# Substitutions in a nanobody against a GCN5-like N-acetyltransferase

The target is a GCN5-like N-acetyltransferase: MDQLATTLVGELPPDFARWDELLALILSAFAYMDGVIDPPSSAHLLTPESLRRKAGQETGFLALENGRIVGCIFALEREKDFYVGKLAVEPGLQGRGIAGRLMQAVEDLARRHGKQALELQTRIELTANHAAFARLGFHETGRTAHEGHDRPTSITMRKVLS

The starting nanobody, numbered sequentially along the chain: EVQLVESGGGVVQPGGSLRLSCAASGFTFSDYTMYWYRQAAGIERELIAAISEFDATYYVDSVKGRFTISRDNSENTMYLQMNSLRAEDTGLYYCARGGEDFDRDDYMRVGIWGQGTLVTVSS

Folding the sequences together gives this model.
């Protein structure tokens, strides 16, 4: 209860400049995937410059605790939905509802824009993430494979907004 | 017409070195993430190294410290310097170009493949 009262969630400000800190958060939150998923995460190729470009093309939300960036999410507007990516929460702060609050911010954005659903993809090996997204109201709608693989590598999940 | 042409493959002894090249044409080379993949007989293609349009690099553990990926945007060419070669490095090496939105979906998405160049490490 008290931890939620000290965490602020808000849209990435237009003059945001803390790209190195944001990158470090994403890399630390995604590090658990190393050696688990195949192919490896594209996050290994992120730079402050590529994040700045992504923020110019998508809507970003941050979770702040005592001024420190502890979470983020990015939402790409599409014709009928938003595509959700780079949901990251500092590993020591997981399980405190921060991911749910970040997702709620995207859901609120999608409703303001009249969109029908949220969509994301997650790697097939990451079964804890499948369960976590299901608890947030997502359901599996399909599976895909990276080039060079003869088996599914990712699951597509959607949340219908009412 | 988009083309990726690999060269520099050959036969080399264990402990030896090779430098592979990938000559690119038909697109703005500097705008794309580029990859090296390899395929041993009877196995799926595997990513071994990547270089972004901002020169960020990634290597799989099996080649880290031995292989170096680089690019020369003025020559539209990507390179793979392979040192301390081992028998398990034998295979067909492919240059690949990333898709236009490679970072969407948390994937190292491939858009276009080259034809491959053969590397054989044998005594």

Every structure and every judgement of binding here comes from prediction, and none has been measured.

1. The first design makes D106->M in CDR3 of the starting nanobody, our initial template. The aspartate forms a salt bridge with target K86, a hydrogen bond to S41 and a backbone hydrogen bond with R123. The substitution is predicted to be strongly deleterious. The nanobody no longer settles into a reliable pose, probably because methionine offers neither a charge for the lysine nor a good acceptor for the serine.

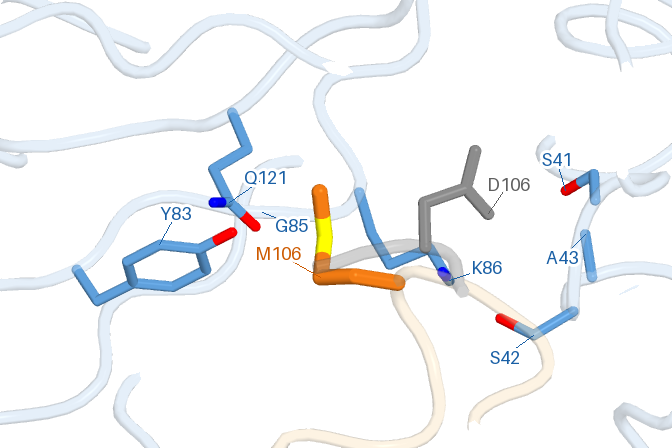
D106->M, with the old side chain in gray, the new one in orange and target residues, including S41, S42 and K86, in blue. Dashes in these pictures mark polar contacts in a single prediction; the text counts only contacts that most of the models share.

2. Y107->A trims the next CDR3 residue, which lies against target R123 and H146 and makes a backbone hydrogen bond with S42. This design is a better predicted binder and becomes the template. Alanine keeps only the H146 contact, but binder D105 gains a hydrogen bond to target H146 and a backbone hydrogen bond with R123. Removing the ring may let the neighbouring part of the loop seat more closely.

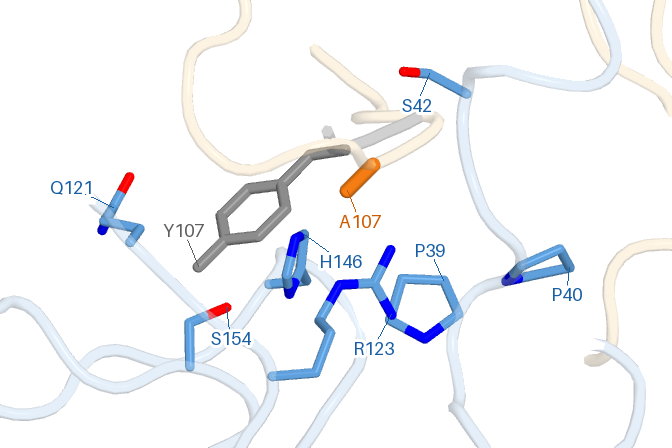
Y107->A, shown with target S42, R123 and H146.

3. R104->T replaces a CDR3 arginine that rests on target Y83 and sits near the like charge of target R78. The change is expected to hurt. Threonine still touches Y83, and adds a backbone hydrogen bond with it and a hydrogen bond to target Q121. The contacts do not explain the loss, although the long arginine may cover the tyrosine better.

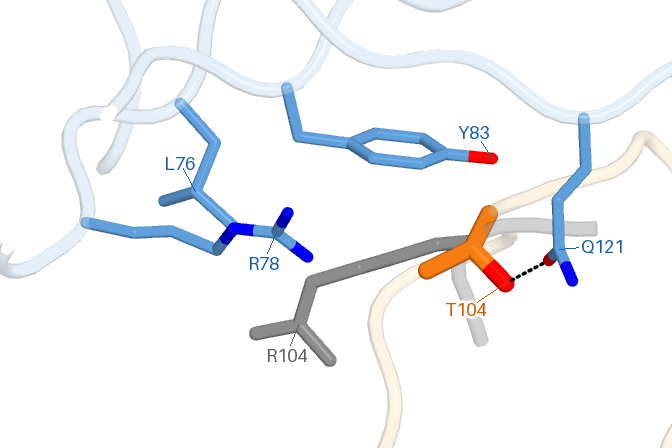
R104->T beside target R78, Y83 and Q121.

4. In the template, CDR3 residue M108 lies across target S41, S42, H44 and L45. With M108->Y, the nanobody is a poorer predicted binder. Tyrosine trades H44 for P40 and hydrogen-bonds to the S41 backbone, while binder D103 and A107 pick up backbone hydrogen bonds with target K86 and S42, respectively. These additions do not pay off, perhaps because a rigid ring fits this surface less comfortably than flexible methionine.

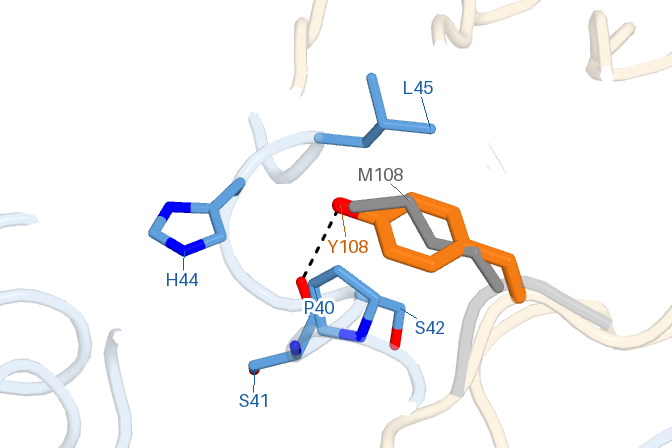
M108->Y among target P40, S41, S42, H44 and L45.

5. Over in CDR2, E53->Y removes a glutamate that leans on target R53 and forms a salt bridge with it. The result is a far poorer predicted binder, with no dependable placement on the target. Tyrosine can in principle stack against arginine, but here that seems a weak replacement for the charge pair.

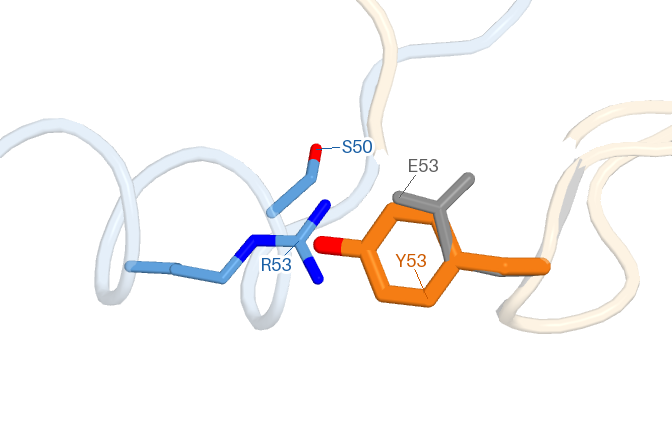
E53->Y, overlaid on the template's pose, with target S50 and R53.

6. M108->Q puts a polar side chain of similar length where the binder's methionine meets target S41, S42, H44 and L45. This is expected to hurt badly, and the modelled complex loses any well-defined arrangement. Taken with the tyrosine result, it suggests that the position needs a side chain that is both hydrophobic and pliable, plausibly to fit against target L45.

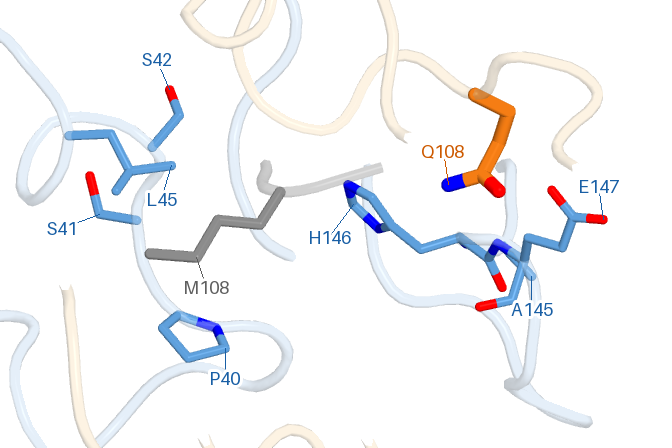
M108->Q, overlaid on the template's pose, near target P40, S41, S42 and L45.

7. R104->I places a branched hydrocarbon at the binder position beside target Y83 and R78. The substitution is predicted to be deleterious. Isoleucine has no contact with Y83 and only grazes target K54, which suggests that the loop or the whole nanobody has shifted. Hydrophobicity alone apparently cannot do the arginine's job.

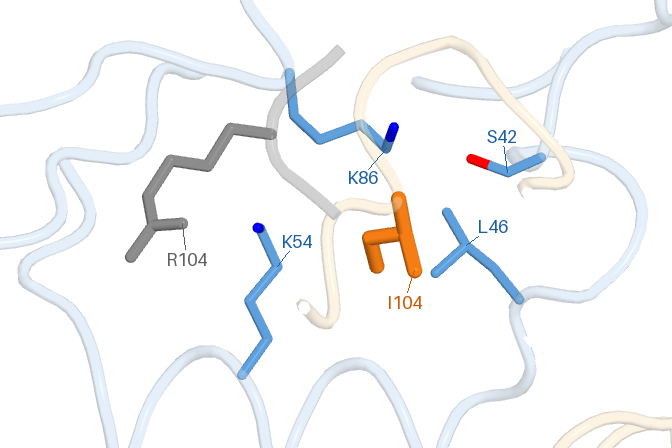
R104->I, with the template overlaid on the new pose, near target S42, L46, K54 and K86.

8. R104->W exchanges the same arginine, with its contact to target Y83, for a large aromatic. This design is a poorer predicted binder than the template. Tryptophan does lie against Y83 and makes a backbone hydrogen bond with it, so the contacts give no clear reason. Threonine, isoleucine and tryptophan all remove the like charge near target R78, so any repulsion there seems to cost less than the arginine contributes.

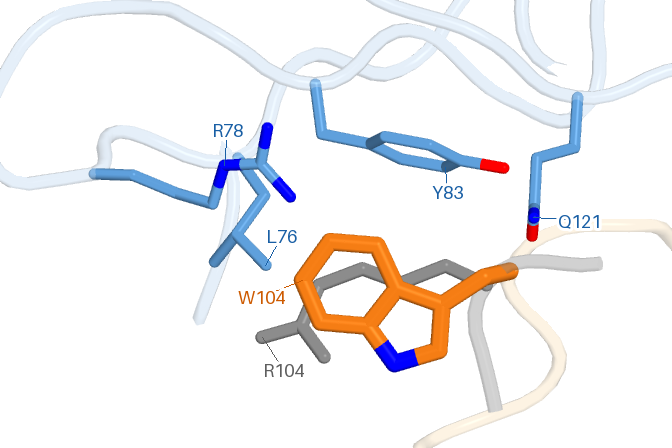
R104->W with target L76, R78, Y83 and Q121.

9. F102->V shrinks a CDR3 residue that touches target S42 and L45 in the starting design but has no persistent contact in the current template. The change is predicted to be neutral, and the template keeps its phenylalanine. Valine just brushes S42, and the ring appears to be dispensable at this stage.

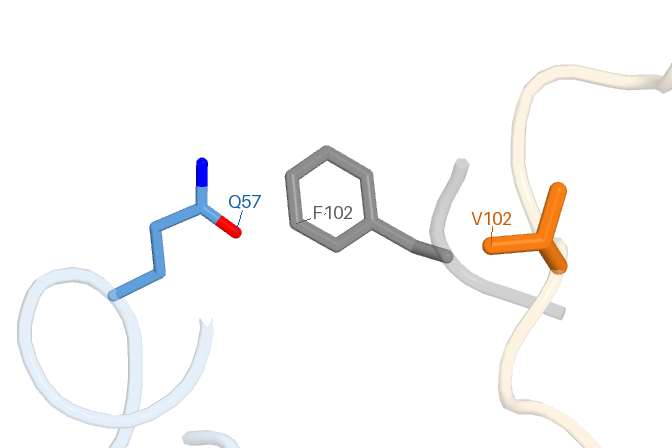
F102->V, shown with target Q57.

10. D106->Q replaces the binder's carboxylate with a longer, neutral amide. In this template the aspartate hydrogen-bonds to target S41 and S42, pairs with K86, and makes backbone hydrogen bonds with S42 and R123. The design is a much poorer predicted binder. Only backbone links to S42 and R123 survive. Since polar glutamine and nonpolar methionine both fare so badly, the site probably calls for the charge and short reach of aspartate.

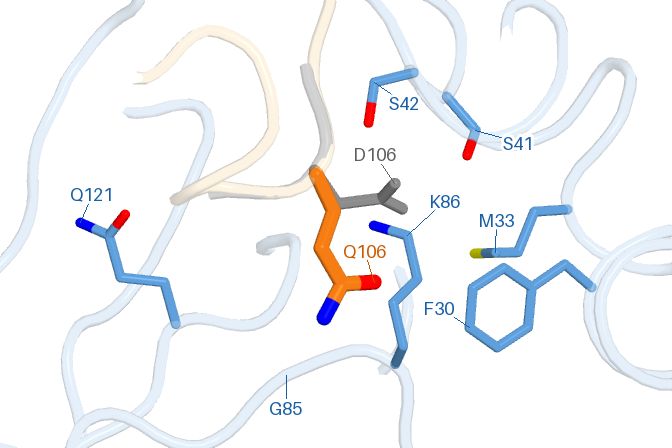
D106->Q among target S41, S42, K86 and Q121.

11. Y58->A takes away the CDR2 ring that sits against target P40 and H44. The predicted effect is strongly deleterious. Alanine reaches neither residue and touches target L45 instead. Proline and histidine both make good partners for an aromatic face, and a methyl group presumably leaves that patch uncovered.

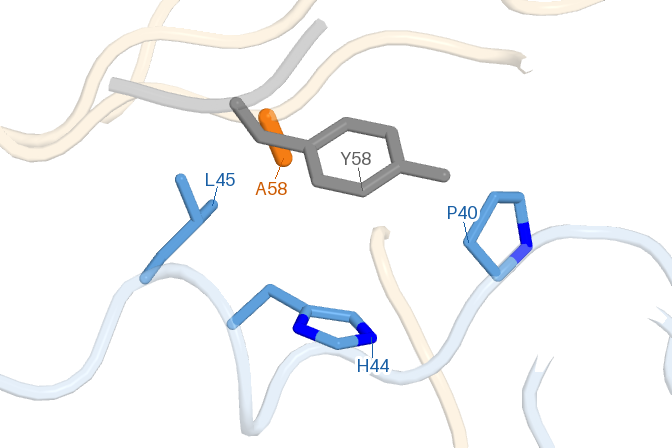
Y58->A beside target P40, H44 and L45.

12. D105->Q alters a CDR3 aspartate that contacts target Q121 and H146, hydrogen-bonds to H146 and makes a backbone hydrogen bond with R123. The substitution is expected to hurt. Glutamine retains only the Q121 contact, and binder D106 loses its backbone-to-backbone bond with target S42. The longer, uncharged side chain seems to disturb its neighbour's seating as well as its own.

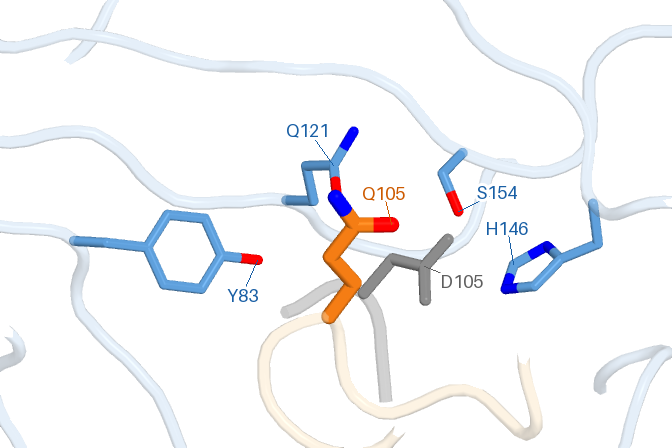
D105->Q with target Y83, Q121, H146 and S154.

13. A56->I enlarges a small CDR2 residue that touches target L45. This yields a poorer predicted binder. Isoleucine keeps L45 and reaches target T47, binder F54 swaps target S50 for T47, and binder R109 gains a salt bridge with target E147. The added contacts do not account for the result, but the extra bulk may push CDR2 out of a better fit.

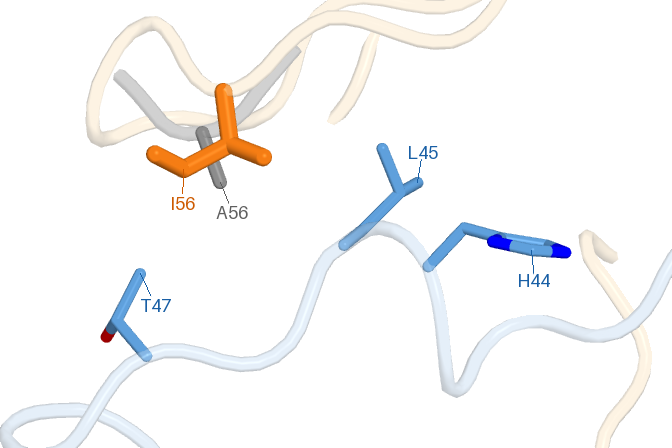
A56->I next to target H44, L45 and T47.

14. E53->P puts proline in place of the CDR2 glutamate that pairs with target R53. It is expected to hurt a great deal. Proline makes no lasting contact with the target. It may also distort the loop, but the loss it shares with tyrosine is the salt bridge, which is the simpler explanation for both.

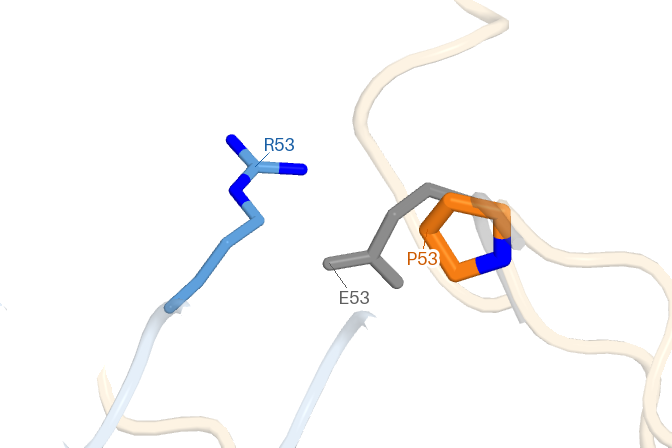
E53->P, shown with target R53.

15. D105->Y brings an aromatic ring to the binder position that engages target Q121, R123 and H146. The change is predicted to be deleterious. Tyrosine leaves those partners for target Y83, binder R104 loses its own contact with Y83, and binder D106 again loses its backbone-to-backbone bond with target S42. As with glutamine, a larger neutral residue appears to unsettle this whole stretch of CDR3.

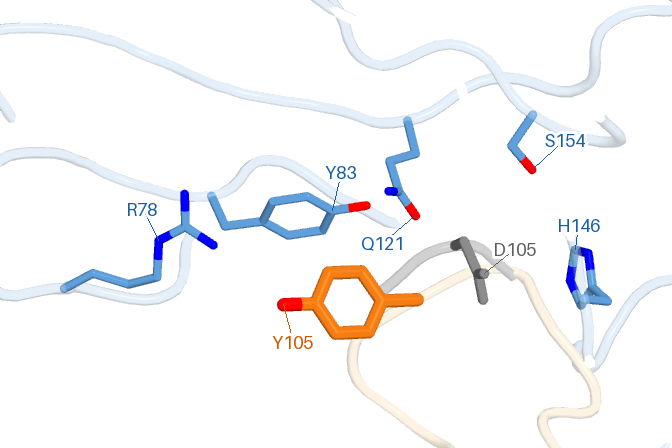
D105->Y among target R78, Y83, Q121 and H146.

16. F102->Q makes a polar residue of the CDR3 phenylalanine, which has no stable partner on the target. The substitution is predicted to be beneficial and joins A107 in the template. Glutamine has no stable partner either, but binder D105 gains a salt bridge with target R123. The benefit is probably indirect: a polar side chain may suit this part of the loop better than either phenylalanine or valine.

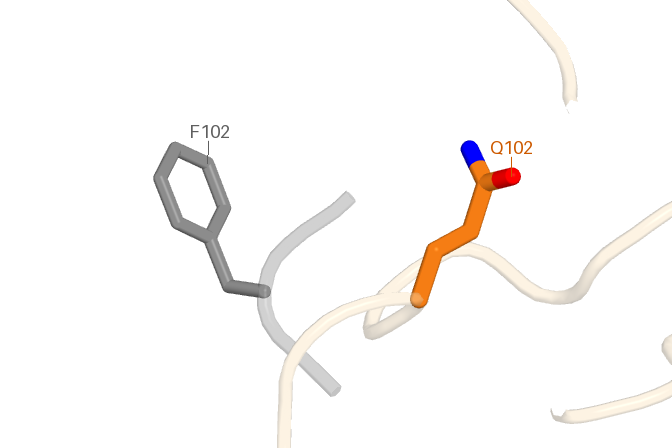
F102->Q, with the preceding template overlaid on the new pose and no target residue close enough to draw.

17. A107->G removes the side chain of the binder alanine that touches target H146. The design is a better predicted binder, and the glycine is kept. It lightly contacts target P40, S42, R123 and H146. Binder E44 regains its starting contacts with target H149 and the D150 backbone. Binder D105 gains a hydrogen bond to target T144 while giving up its R123 salt bridge and a hydrogen bond to H146, and binder M108 loses target S41. With gains and losses mixed, no single contact explains the outcome, though glycine's small size and backbone freedom may let the loop settle more easily.

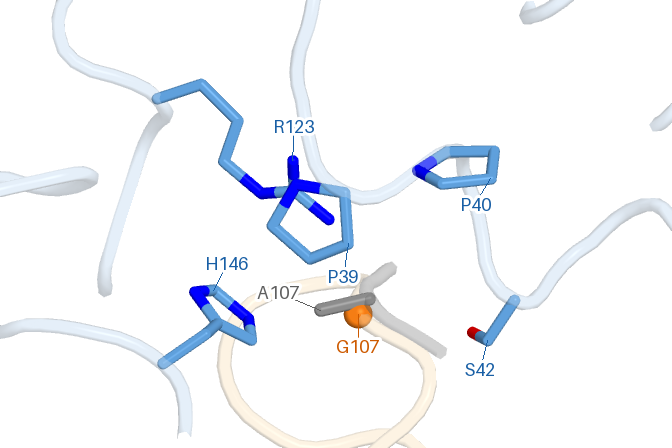
A107->G with target P39, P40, S42, R123 and H146.

The best design overall carries F102->Q and Y107->G, the latter reached through alanine. It is a far better predicted binder than the starting nanobody, and its interface is modelled with confidence.

Its sequence is: EVQLVESGGGVVQPGGSLRLSCAASGFTFSDYTMYWYRQAAGIERELIAAISEFDATYYVDSVKGRFTISRDNSENTMYLQMNSLRAEDTGLYYCARGGEDQDRDDGMRVGIWGQGTLVTVSS

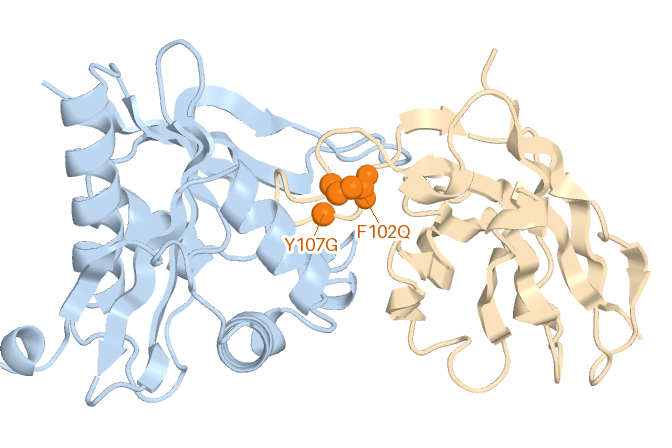
The whole final complex, with the target in pale blue, the binder in pale orange and the side chains that differ from the start as orange spheres.

For this target, the predictions favor a binder with well-placed acidic side chains. Binder D106 pairs with target K86 and hydrogen-bonds to S41 and S42, and binder E53 pairs with target R53; every replacement tried at either position is strongly deleterious in the models. Binder D105, near target Q121, T144 and H146, also does best as a short acid. Alongside these, the predictions favor an aromatic ring at binder position 58 against target P40 and H44, a flexible hydrophobic methionine at 108 against target S42 and L45, and arginine at 104 over target Y83.

The predicted gains lie beside these anchors, with a very small residue at binder position 107, preferably glycine, and polar glutamine at 102. The things to avoid are neutralizing the acids, stripping the ring from 58, putting a polar amide or a bulky ring at 108, and enlarging 56 or 105. Extra contacts alone are a poor guide, since several designs that add them are poorer predicted binders.